Biochemist: The target is bacterial holo-[acyl-carrier-protein] synthase: MGESSNIRVGIDLVRISAIAESLASFGDRFLHRVFTEAEVTYCMSAPMLVSSRLAVRFAAKEATRKALRLDGVGWRDIEVVRQPDGACDIELHGATMAKCGAGRLALSMSHEGDHATAVVIADRNRQ

The starting design is a 63-residue minibinder: SKNYWPAIRAIIGGLPEDQSEEEILEAIEDIKKILKDPNISEEDRKTAEEALKILEKKLEELQ

In silico complex, binder last:
């Protein structure tokens, strides 16, 4: 047993239209600042879904930062990965993985209308 | 009328430790483009101005 409570939660809400506007204004610079090659490949594979797919992943990365209480985290160090069954998980890389370790993260994402949201639960109570 | 928050956030929220001079100059160019929009919200303007100061300082340290 670690501290009295080690469950952390992060949530983020982003407008899909704001993601679309950023992409339209800055193109590849915006995309590759935030998203891994694998994320870009998946998100771009369905033209009608690009903005919503990017938006939920943007929210997921922000929710992860909040759950882990990180400042200045690398956007591409927090990757949304699709599992064979279609479920999505967070995979940490690089300096973020080194700093945060192998704690368990749970992700849920959703979108409706012009809003995309993600929630991340971090269970950091393992020694 | 444009919402610049994700673009500004992408520039500021990353890990800047390995940014090249070229990447910093591109980020400065993007922030200056945002600041030229007269309809930018006060919140986005303040955030973009802070981002510009940080980027300009980092550029000076490389040169």
């Amino acid at each position: 047993m670690g501290e009295s409570s080690n469950i952390r939660v992060g949530i983020d809400l982003v407008r899909i239209s704001a993601i679309a506007e950023s992409l339209a204004s800055f193109g590849d610079r915006f995309l590759h600042r935030v998203f891994t090659e694998a994320e870009v490949t998946y998100c771009m594979s369905a033209p009608m879904l690009v903005s919503s797919r990017l938006a939920v992943r943007f929210a997921a990365k922000e929710a992860t930062r909040k759950a882990l209480r990180l400042d200045g985290v690398g956007w591409r160090d927090i990757e949304v990965v699709r599992q064979p069954d279609g479920a999505c998980d967070i995979e940490l890389h690089g300096a973020t993985m080194a700093k945060c370790g192998a704690g368990r993260l749970a992700l849920s994402m959703s979108h409706e209308g012009d809003h995309a949201t993600a929630v991340v639960i971090a269970d950091r109570n393992r020694q | 009328s444009k919402n610049y928050w994700p673009a500004i956030r992408a520039i500021i929220g990353g890990l800047p430790e390995d940014q090249s001079e070229e990447e910093i100059l591109e980020a400065i160019e993007d922030i200056k483009k945002i600041l030229k929009d007269p309809n930018i919200s006060e919140e986005d303007r303040k955030t973009a101005e802070e981002a510009l100061k940080i980027l300009e300082k980092k550029l000076e340290e490389l040169q």

Where do they meet?

Structural biologist: On a mostly helical surface. The target offers hydrophobic I19, F26, F30, F58 and W75, charged E21, R29, R33, E62 and R65, and a loop from D71 to G74. The binder's first helix lies against the hydrophobic patch, and its second passes the target's F26, R29 and R33. All structures and binding changes here are computed, not measured.

Biochemist: What does E17F do in the first step?

Structural biologist: Predicted affinity increases. The binder's loop glutamate has no steady partner, whereas phenylalanine lies against the target's G72, V73, G74 and A95. Glycines leave the backbone exposed, which probably suits a flat ring. The binder's P16 also gains contact with target G72. This becomes the baseline, the design that mutations are made on and judged against.

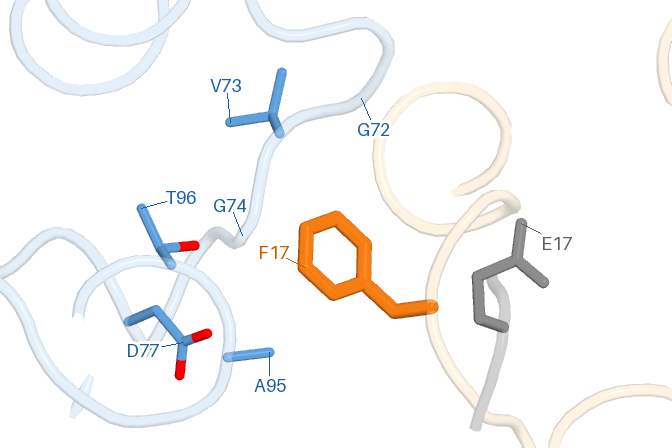
E17F near target G72, V73, G74 and A95, with the old binder overlaid on the new pose; the old side chain is gray, the new one orange and target residues blue. In every panel, a dashed line is a polar contact in that particular model; the discussion ignores those that don't recur across predictions.

Biochemist: And G14L, in the first helix?

Structural biologist: That is computed to be favorable, and it is kept. Glycine only grazes the target's V73 and W75, while leucine rests against its R33 and W75. It likely fills vacant space, and leucine also favors a helix more than glycine does.

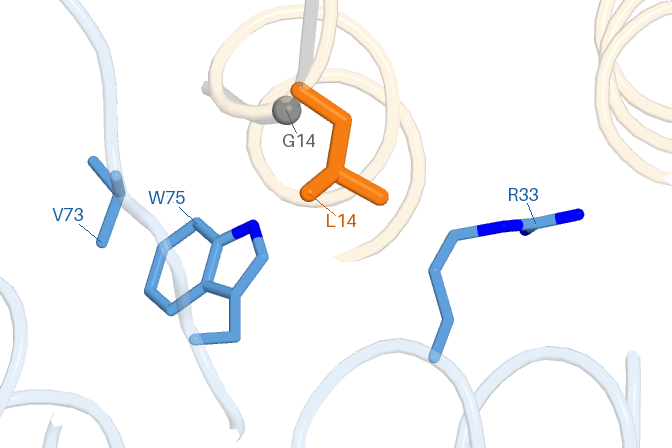
G14L with target R33, V73 and W75.

Biochemist: How about P6K, near the start of that helix?

Structural biologist: Predicted affinity decreases sharply, so proline stays. It nestles among the target's A18, I19, F30 and F58, and lysine retains only F58. Binder A10 and K33 lose contacts too. A compact nonpolar ring seems to suit this hollow far better than a long, charged chain.

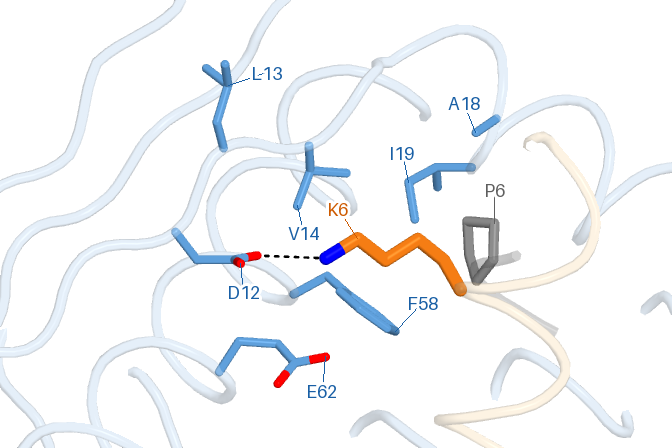
P6K with target residues including A18, I19 and F58.

Biochemist: What happens with G13F?

Structural biologist: It is a much poorer predicted binder and is dropped. The glycine makes a backbone-to-backbone hydrogen bond with target V73. Phenylalanine reaches the target's E62, R65 and W75, but that bond is gone. Presumably the backbones can only come so close without a side chain in the way.

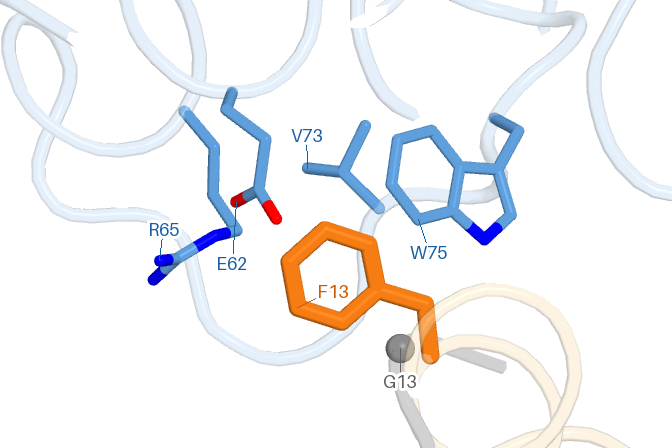
G13F with target E62, R65, V73 and W75.

Biochemist: And A10W?

Structural biologist: Predicted affinity decreases, so alanine remains. It touches the target's F30 and R33, and its backbone hydrogen-bonds to W75. Tryptophan keeps these and adds the target's F26, R29 and V34, while binder E26 gains a salt bridge to target R33. However, binder R9 no longer nestles against target E62 and W75, and binder I11 leaves target R33. The bulky ring may gain its contacts at its neighbors' expense.

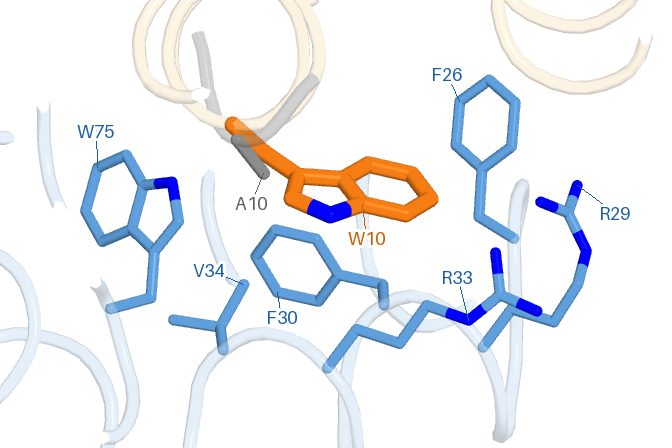
A10W with target F26, R29, F30, R33, V34 and W75.

Biochemist: What about K2R and Y4L together, in the N-terminal loop?

Structural biologist: The pair gives a better predicted binder, and both join the baseline. Lysine only brushes the target's E21 and S25, whereas arginine forms a salt bridge with E21 and a hydrogen bond with S25. Position 4 trades tyrosine's contact with target F26 for leucine's with E21. Arginine's broad charged head is well suited to linking polar groups, but the gain can't be assigned to either mutation alone.

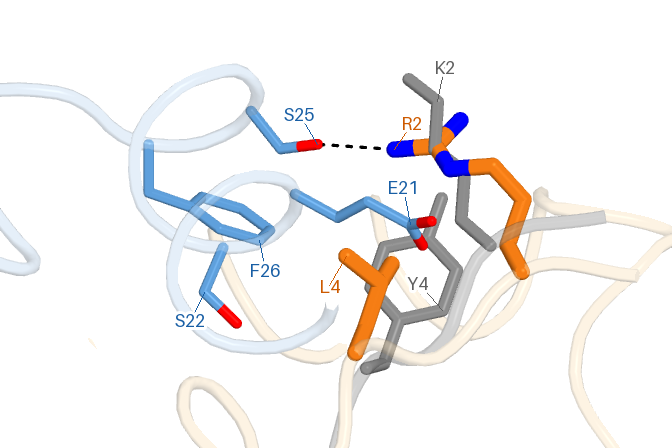
K2R and Y4L with target E21, S22, S25 and F26.

Biochemist: How does L14F with K33E fare?

Structural biologist: It is computed to be strongly unfavorable, and neither is kept. At binder position 14, phenylalanine still meets target R33 but loses leucine's contact with W75. At binder position 33, glutamate still touches target F26 but loses lysine's hydrogen bond to the S25 backbone. A carboxylate can't donate that bond as an amino group can. Either loss could be responsible, or both.

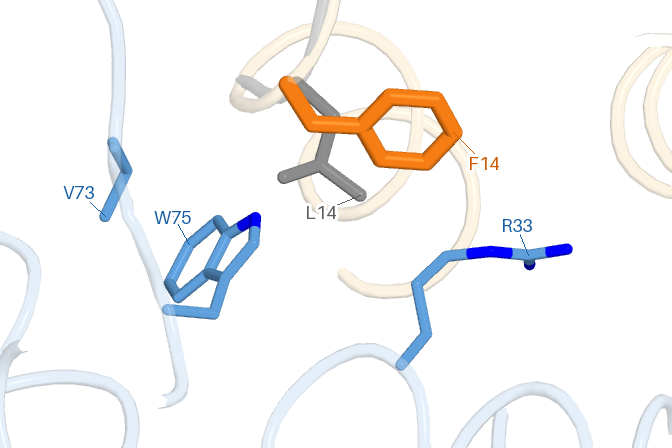
L14F with target R33, V73 and W75.

Biochemist: And P16M, in the loop after the first helix?

Structural biologist: Predicted affinity decreases steeply, and the mutation is discarded. Proline sits against the target's D71 and G72. With methionine the binder can't be placed reliably, so there are no new contacts to interpret. Proline's rigidity may hold this loop in shape, including the neighboring F17.

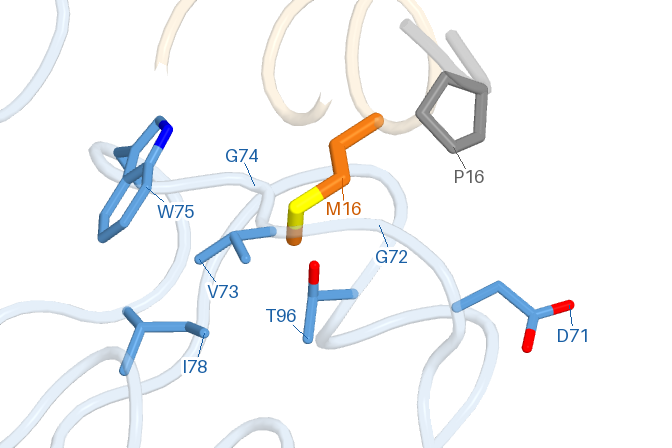
P16M overlaid on the earlier design's pose, near target residues including D71, G72 and V73.

Biochemist: Suppose two positions revert, with R2K and F17E?

Structural biologist: The result is a far poorer predicted binder, so the baseline stands. Lysine touches target E21 but lacks arginine's salt bridge and its hydrogen bond to S25. Glutamate finds no lasting partner where phenylalanine covered the target's G72 to G74, and binder L14 loses target W75. This agrees with the first step, though the two mutations aren't separated here.

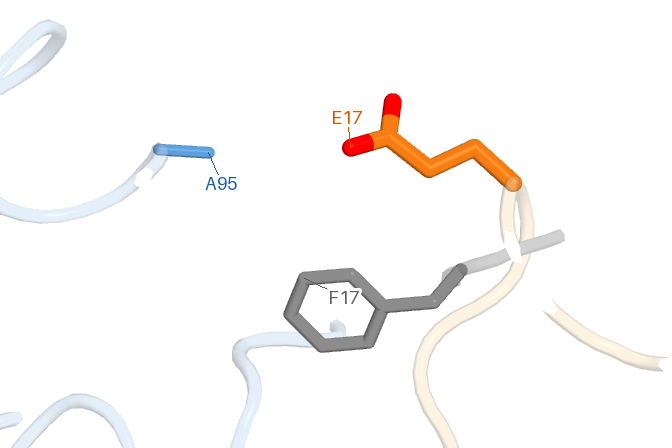
F17E near target A95, with the old binder overlaid on the new pose.

Biochemist: What does A27E do in the second helix?

Structural biologist: It is computed to be very unfavorable and is set aside. Alanine hardly reaches target R33, and glutamate makes no stable contact despite the target arginines nearby. The binder shifts, R2 loses its hydrogen bond to target S25, and N3 loses its hold on target A18 and E21. The local contacts don't explain why.

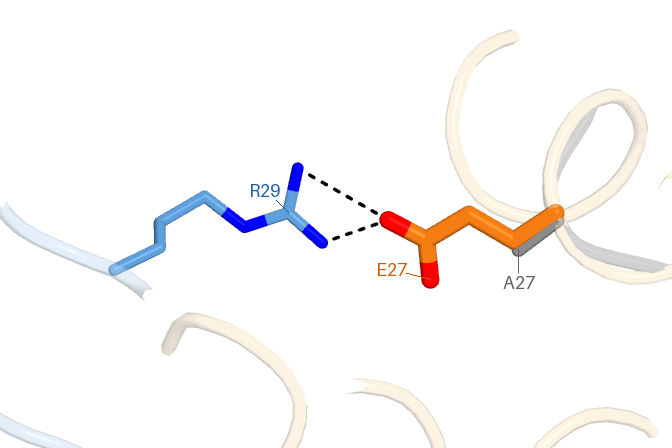
A27E near target R29, with the old binder overlaid on the new pose.

Biochemist: And next door, E26D?

Structural biologist: Predicted affinity is essentially unchanged, so the baseline keeps glutamate. Both acids lie against target R29, which suggests that this contact tolerates a shorter side chain of the same charge.

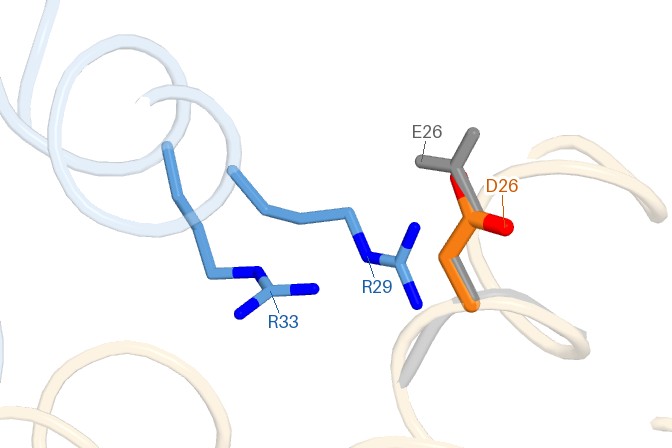
E26D with target R29 and R33.

Biochemist: How about R2K combined with R9G?

Structural biologist: Predicted affinity decreases greatly, and both arginines stay. Binder R9 runs along the target's F58, E62 and W75 and forms a salt bridge with E62, despite the like charge of target R65 nearby. Glycine leaves only a faint touch on W75, and may loosen the helix. Lysine at position 2 again lacks arginine's bonds to target E21 and S25, so the cost can't be pinned on R9G alone.

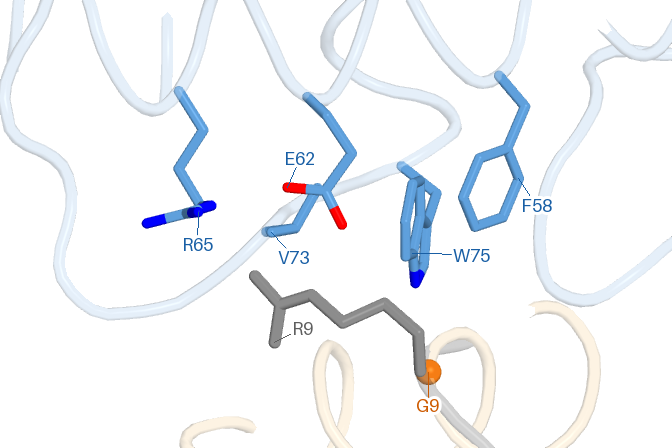
R9G with target F58, E62, R65, V73 and W75.

Biochemist: What comes of I34Y?

Structural biologist: It is a poorer predicted binder and isn't carried forward. Isoleucine leans on target F26, while tyrosine has no consistent partner. Binder W5, A7 and A10 gain contacts with the target's F26, F30 and W75 respectively, but binder R2 loses target S25, and N3 loses A18 and E21. The larger ring probably fits less well and disturbs the seating of the N-terminal loop.

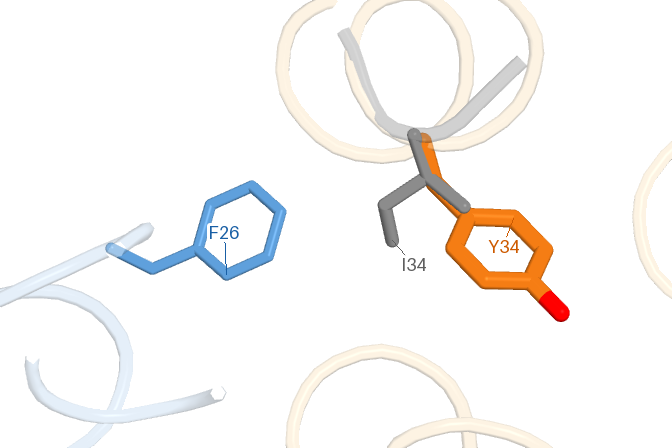
I34Y with target F26.

Biochemist: And L4R together with D30P?

Structural biologist: That pair is computed to be highly unfavorable, and the baseline is retained. Binder L4 normally touches target E21, while binder D30 lies against the target's F26 and R29 and forms salt bridges with its R29 and R33. The variant has no trustworthy placement. Proline removes the charge and could distort the second helix, but L4R may contribute too.

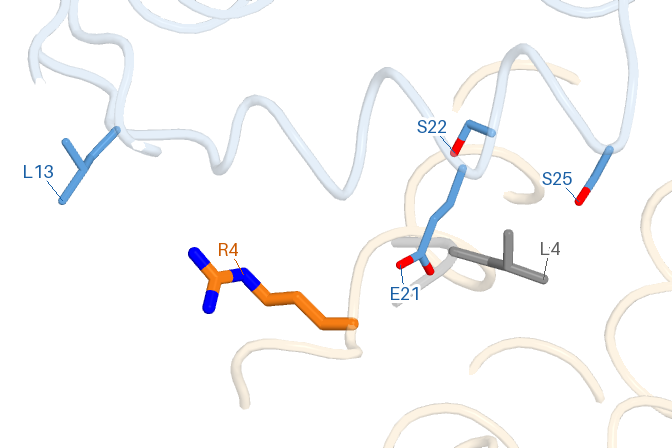
L4R overlaid on the earlier design's pose, near target L13, E21, S22 and S25.

Biochemist: What about D30N by itself?

Structural biologist: Predicted affinity decreases drastically, so aspartate stays. Again the binder's position is too uncertain to read contacts from. Asparagine is nearly the same size but neutral, which points to the salt bridges with target R29 and R33 as what matters. D30P removes that same charge.

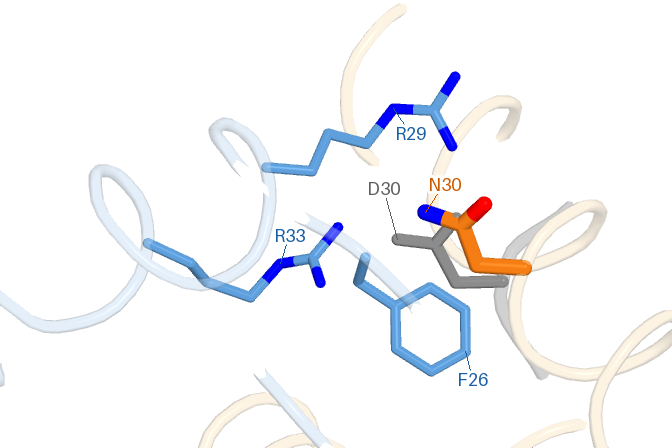
D30N overlaid on the earlier design's pose, near target F26, R29 and R33.

Biochemist: And A7T, in the first helix?

Structural biologist: It is computed to be about neutral, and alanine is retained. Both residues touch target F26 and hydrogen-bond through the backbone to S22, and threonine adds a side-chain bond to S22. Binder L4 gains target F26, and binder A10 trades its side contact with target F30 for one with W75, while binder R9 no longer nestles against target E62. The gains and losses appear to cancel.

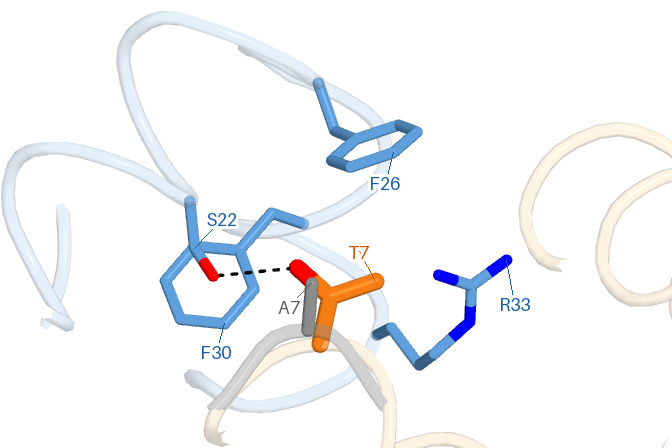
A7T with target S22, F26, F30 and R33.

Biochemist: Which design comes out best overall?

Structural biologist: The one carrying K2R, Y4L, G14L and E17F. It is a far better predicted binder than the start, with a confidently modelled interface. Its sequence is: SRNLWPAIRAIIGLLPFDQSEEEILEAIEDIKKILKDPNISEEDRKTAEEALKILEKKLEELQ

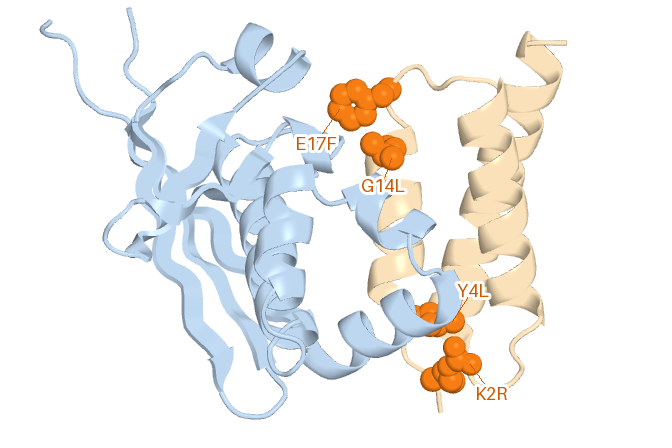
The whole final complex, with the target pale blue, the binder pale orange and side chains that differ from the start as orange spheres.

Biochemist: So what does this target want from a binder?

Structural biologist: The predictions favor a first helix that fits closely, with proline at 6 in the hydrophobic hollow, alanine at 10, and glycine at 13 against the target's V73 backbone. They favor nonpolar side chains where there is room: leucine at 14 beside target W75, then P16 and F17 along the target's glycine-rich loop. In the second helix, they favor isoleucine at 34 against target F26 and an acid at 30 facing target R29 and R33.

The best design also has R2 paired with target E21, L4 beside it, R9 paired with target E62, and K33 bonded to the target's S25 backbone, though these were only changed in pairs. Binder position 7 accepts alanine or threonine, and 26 accepts either acid.

The predictions argue against large rings at binder positions 10, 13 and 34, lysine at 6, methionine at 16, glutamate at 27, and losing the charge at 30. Extra contacts seem to help only when the existing ones survive.